# Designing a minibinder against a protein-glutamate methylesterase

The target was a protein-glutamate methylesterase from a Chthoniobacterales bacterium.

Target sequence: MKRDIVVIGAPIGGAAALAQLVRGLPRDFDAAVFVVLHTAPDTPILLADVLNAPGGIRAAAAIHGEPVRRGRVYVAIENKHLLLRAEAVNLSDGNGRVQRPSIDALFESAAESYNGRVVGVILLHAREEGRDGLRAIRRAGGRTVTHRNESMSEAPRDAETGEPLSDRHVELEQIVGQLLAYAAGQE

Starting binder: DRRRREFLAFLEELRREFKKRGFDELAEYVDEVERAYENGDIPFEVAVLFAIMIIAYFIEEERERRRR

Every structure and binding effect described here was predicted by computation, not measured.

## 1. F50→W

With F50→W, the complex was predicted to be far more loosely bound. In the starting design, F50 projected from the binder's third helix onto the target's A15, A16, A19 and V50, a patch of small, nonpolar helical residues. With tryptophan there, no reliable binding arrangement emerged. Presumably the indole was too bulky for the space between the helices.

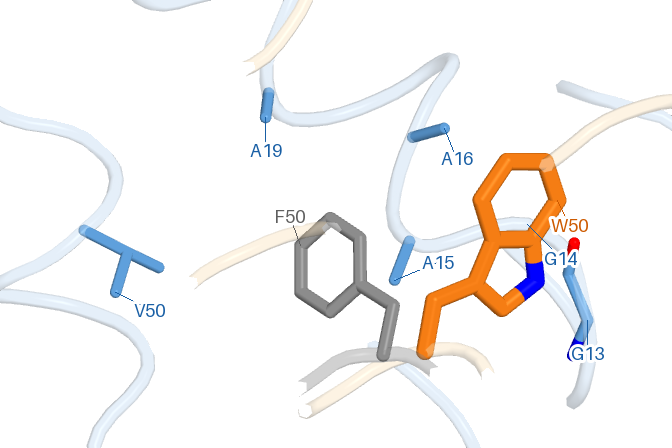
F50→W near the target's G13, G14, A15, A16, A19 and V50, with the old side chain gray, the new one orange and target residues blue. These views use one predicted model apiece and draw its polar contacts as dashes; the description keeps to bonds found in a majority of the models.

## 2. F50→L

The F50→L variant was expected to bind far better, and it became the current lead. Leucine kept the contacts with the target's A15, A16 and V50 but gave up A19, and the whole binder shifted. Its P43 now met the target's R23, and its L49 met the target's L46 and V50. Binder E28 lost a salt bridge to R127 and a hydrogen bond to S151, while binder E25 no longer faced the like charge of E128. A smaller hydrophobic side chain may have let the third helix seat more comfortably.

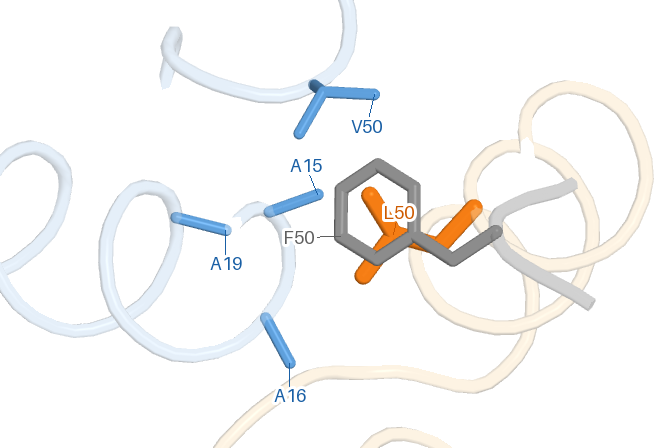
F50→L beside the target's A15, A16, A19 and V50.

## 3. E60→Y

With E60→Y in place, the binder was predicted to bind about as well as before. Glutamate, late in the third helix, had rested on the target's loop residue P41. Tyrosine touched both P41 and A40, but binder L49 lost contact with the target's L46. The extra aromatic surface brought no evident net gain, and the mutation was not kept.

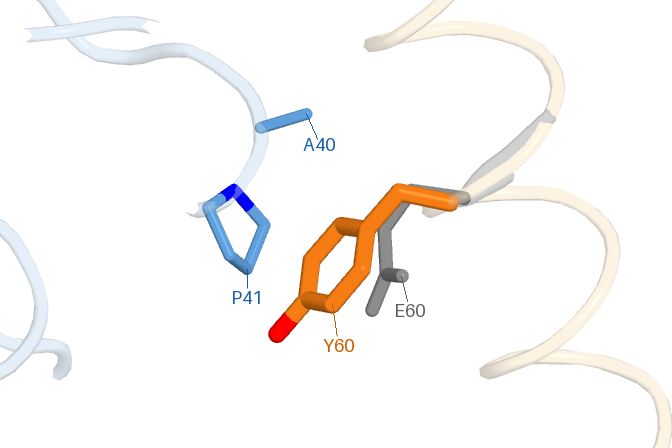
E60→Y beside the target's A40 and P41.

## 4. D41→K

With D41→K, the modelled complex seemed more tightly bound, and this design became the current lead. Position 41 lies in the loop before the binder's third helix, and both side chains leaned on the target's Q20, so the contacts did not explain the gain. Charge may have mattered, since the aspartate had been near the target's E173 in the starting pose, but no new salt bridge appeared.

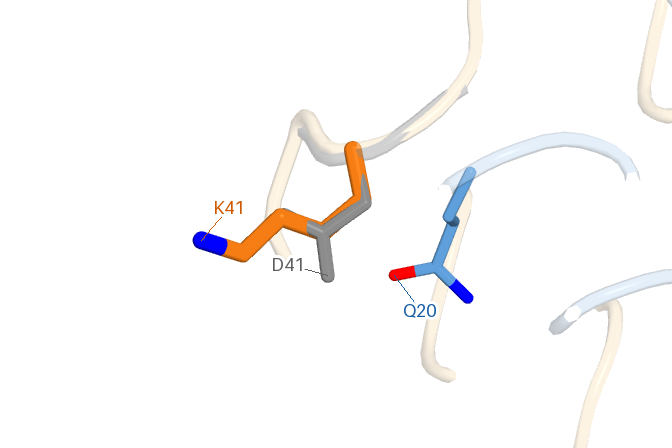
D41→K next to the target's Q20.

## 5. M53→H

The M53→H variant was predicted to bind far worse and was dropped. Methionine, in the middle of the third helix, had lain against the target's T39 and L46. Histidine retained T39 but traded L46 for I45. New contacts from binder A56 to T43 and binder Y57 to A40 did not compensate. A rigid, polar ring was probably a poor substitute for a flexible hydrophobic chain on this largely nonpolar surface.

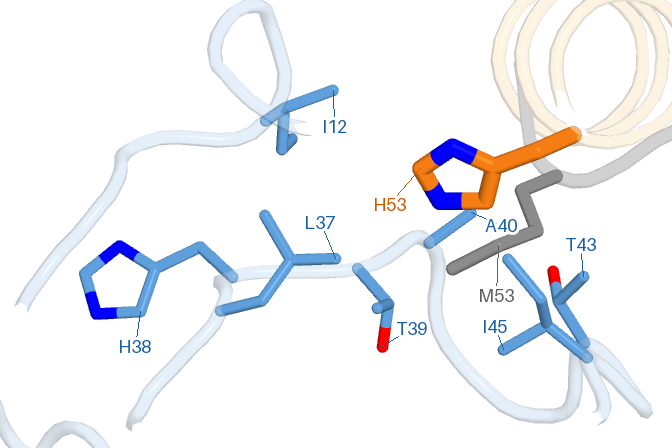
M53→H among the target's I12, L37, H38, T39, A40, T43 and I45.

## 6. A36→Q, I42→M and A56→P

With A36→Q, I42→M and A56→P together, the binder was expected to bind far worse, and none was kept. In the second helix, A36 had touched the target's Q20; glutamine packed against A16 and Q20 and hydrogen-bonded to Q20 and the A16 backbone. The loop residue I42 had grazed A19 and Q20, whereas methionine made no lasting contact. A56 had skimmed A40 and T43, and proline pressed on T43.

Other binder residues rearranged: Y29 moved from I12 to A15, L50 gained A19 and I54 gained I12, while K41 lost Q20 and M53 lost T39. A proline inside the third helix is the natural suspect, since it breaks backbone hydrogen bonding, but it was never tested alone.

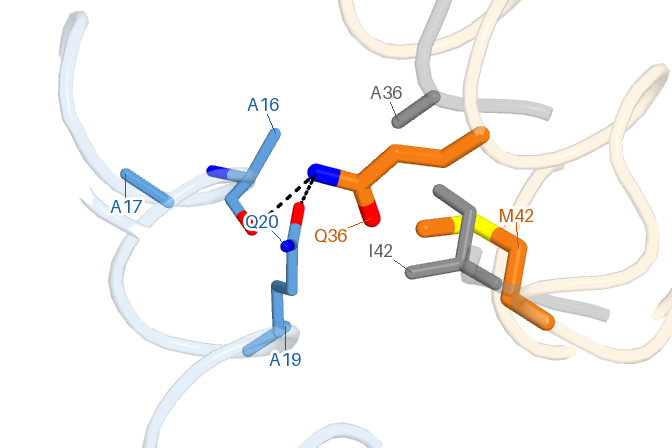
A36→Q and I42→M near the target's A16, A17, A19 and Q20.

## 7. I52→V

With I52→V, the modelled complex seemed just as tightly bound. Both isoleucine and valine at this third-helix position only brushed the target's L46, so removing one carbon apparently cost little. The current lead kept I52.

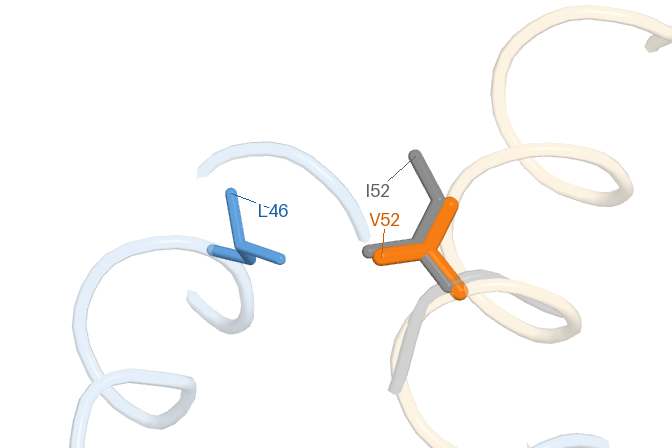
I52→V near the target's L46.

## 8. E28→K, Y29→T and E45→K

The variant carrying E28→K, Y29→T and E45→K was predicted to bind better, and it became the current lead. In the second helix, E28 no longer had a stable partner, and lysine just reached the target's S151. Y29 had covered the target's loop residues I12 and G13, while threonine touched only G13. Position 45, in the third helix, made no persistent contact with either side chain. Meanwhile, binder M53 gained the target's L47.

Removing the ring may have let the third helix settle, or the more positive charge may have helped, as it perhaps did with D41→K. The credit could not be assigned to any one mutation.

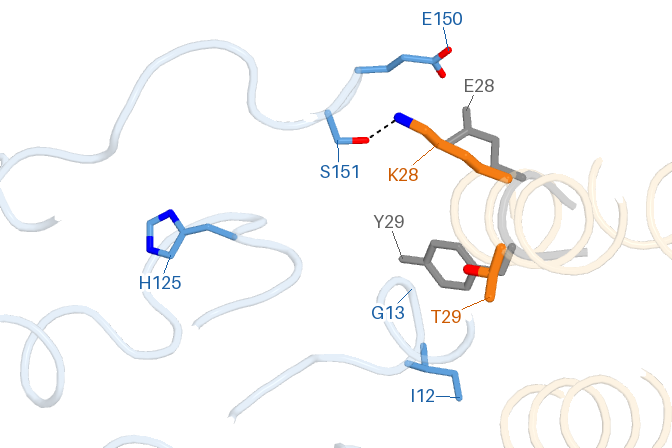
Y29→T and E28→K near the target's I12, G13, H125, E150 and S151.

## 9. E32→D, M53→L and E60→Y

With E32→D, M53→L and E60→Y in place, predicted binding was about the same, and the current lead stood. E32, in the second helix, had grazed the target's A16, and aspartate grazed both G13 and A16. M53 had spanned T39, T43, L46 and L47, while leucine reached only T43 and L46. Y60 again added A40 to the contact with P41, and binder L26 picked up I12. Leucine, unlike histidine, preserved the hydrophobic character of position 53, which may explain its apparent tolerance.

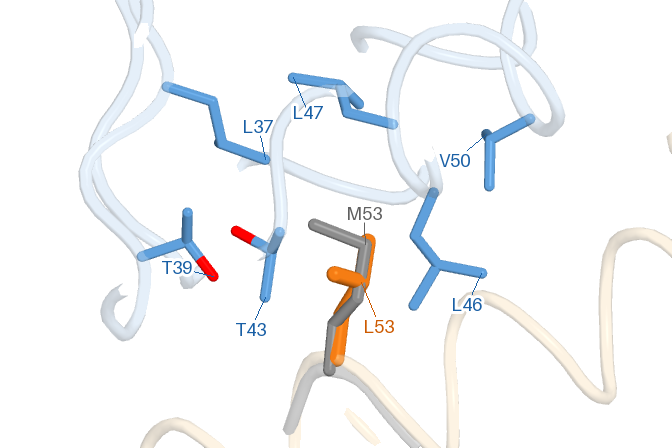
M53→L among the target's L37, T39, T43, L46, L47 and V50.

## 10. V46→A

V46→A left the modelled complex about as tightly bound as before. Valine, near the start of the third helix, had packed against the target's R23 and V50. Alanine made only glancing contact with V50, while binder A36 gained Q20. The valine contacts therefore looked dispensable or easily offset, though the current lead retained V46.

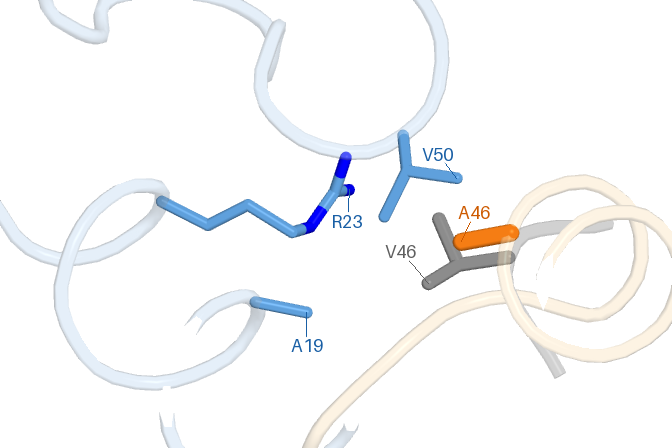
V46→A near the target's A19, R23 and V50.

## 11. Y57→V

The Y57→V variant was predicted to bind far worse and was discarded. Tyrosine had reached from the third helix to the target's I12 and T39, which lie on separate loops. Valine touched only I12. Binder M53 also slid from T39 to P41, and binder E60 lost P41. The long aromatic side chain probably anchored this end of the helix by bridging the loops, something valine was too short to do.

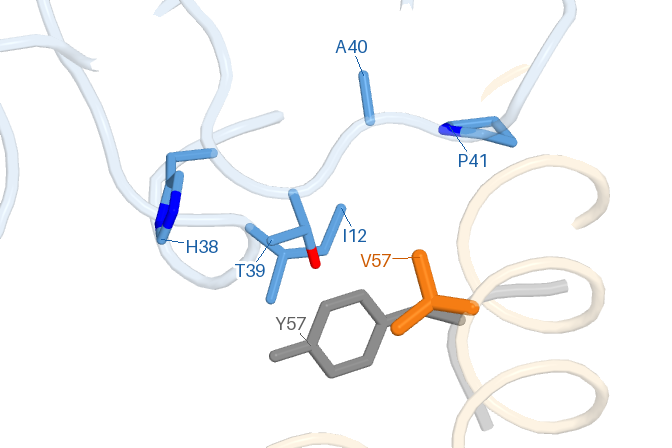
Y57→V beside the target's I12, H38, T39, A40 and P41.

## 12. K28→R, V46→I and Y57→I

With K28→R, V46→I and Y57→I, the binder was expected to bind far worse, so the current lead was unchanged. Arginine lost K28's faint contact with the target's S151, and I46 touched R23 and V50 just as valine had. I57 kept I12 but exchanged T39 for P41. On the binder, E25 and T29 gained I12, but L49 lost the target's D49, M53 lost T39 and E60 lost P41. The resemblance to Y57→V pointed to the missing tyrosine, although the other mutations could have contributed.

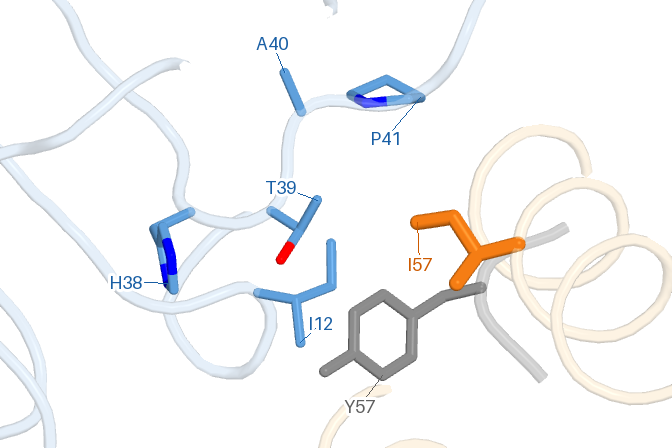
Y57→I beside the target's I12, H38, T39, A40 and P41.

## 13. F44→L

With F44→L, the computed complex seemed no tighter or looser. Neither side chain at this position, at the start of the third helix, engaged the target consistently, which fitted the lack of effect. Binder A36 gained a contact with Q20 without evident benefit, and the mutation was not carried forward.

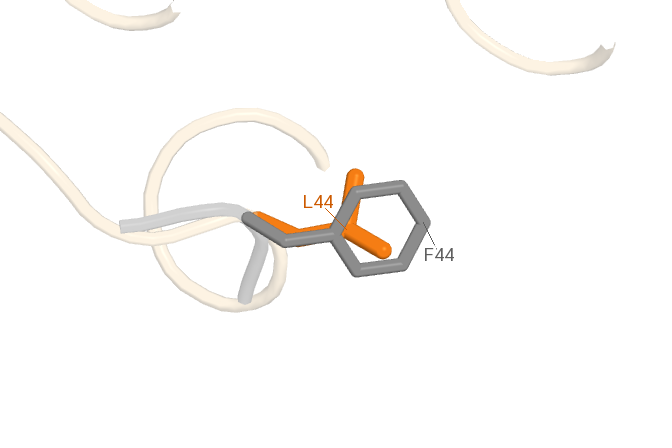
F44→L, with no target residue near enough to be drawn.

## 14. D24→P, E25→D and M53→L

The variant with D24→P, E25→D and M53→L was predicted to bind about equally well and did not replace the current lead. Positions 24 and 25 had no lasting target contacts before or after. They lie at the start of the second helix, where proline is usually accommodated more easily than in later turns. L53 again kept the target's T43 and L46 while giving up T39 and L47, and binder I54 gained I12. This reinforced the impression that leucine could stand in for methionine.

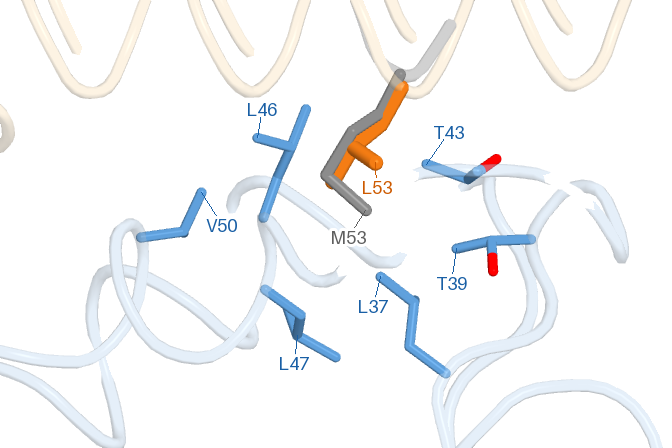
M53→L with the target's L37, T39, T43, L46, L47 and V50 around it.

## 15. L50→A

With L50→A, the binder was predicted to bind far worse, and the mutation was rejected. Leucine had packed against the target's A15, A16 and V50; with alanine, no convincing pose was found. A methyl group was presumably too small to fill this site. Taken with the phenylalanine and tryptophan results, this suggested a narrow size preference centred near leucine.

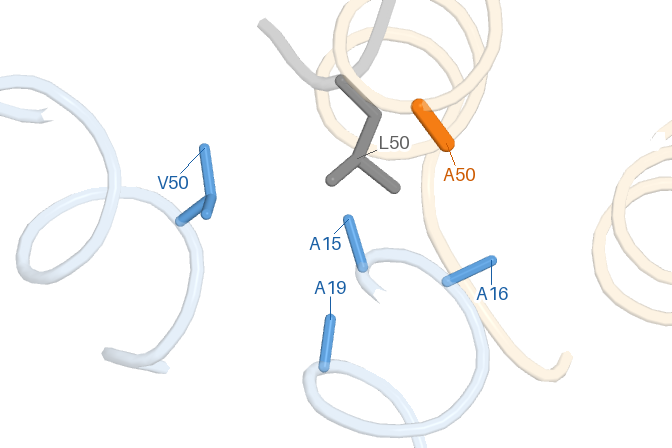
L50→A beside the target's A15, A16, A19 and V50.

## What the predictions favor

The best overall was design 8, which carried E28→K, Y29→T, D41→K, E45→K and F50→L. It had a confidently modelled interface and was predicted to bind far better than the starting design.

Final binder: DRRRREFLAFLEELRREFKKRGFDELAKTVDEVERAYENGKIPFKVAVLLAIMIIAYFIEEERERRRR

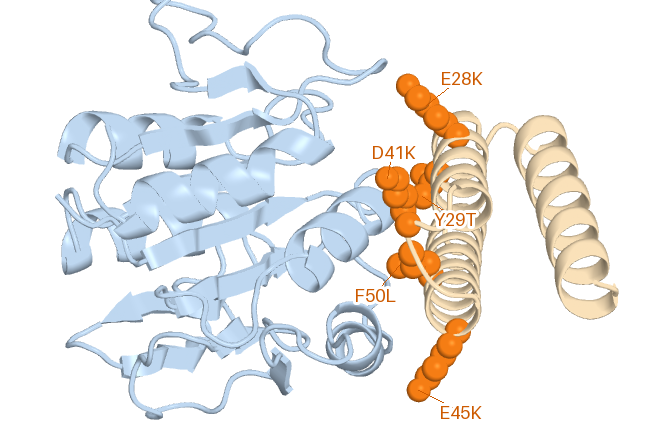
The whole final complex, with the target pale blue, the binder pale orange and side chains that differ from the start as orange spheres.

The predictions favor an interface carried by the binder's third helix. Position 50 needs a medium-sized hydrophobic residue against the target's A15, A16 and V50, with leucine the best tried. Position 53 suits methionine, or apparently leucine, against the target's T43 and L46. Position 57 favors tyrosine, which spans the target's I12 and T39. The binder's P43, V46 and L49 extend the packing over the target's R23, D49 and V50, and its E60 rests on P41, although positions 46 and 60 tolerated change.

At the rim, the predictions prefer lysine to aspartate at binder position 41, and favor K28, T29 and K45 as a group. They argue against tryptophan or alanine at 50, histidine at 53, short branched side chains at 57 and, less certainly, proline within the third helix.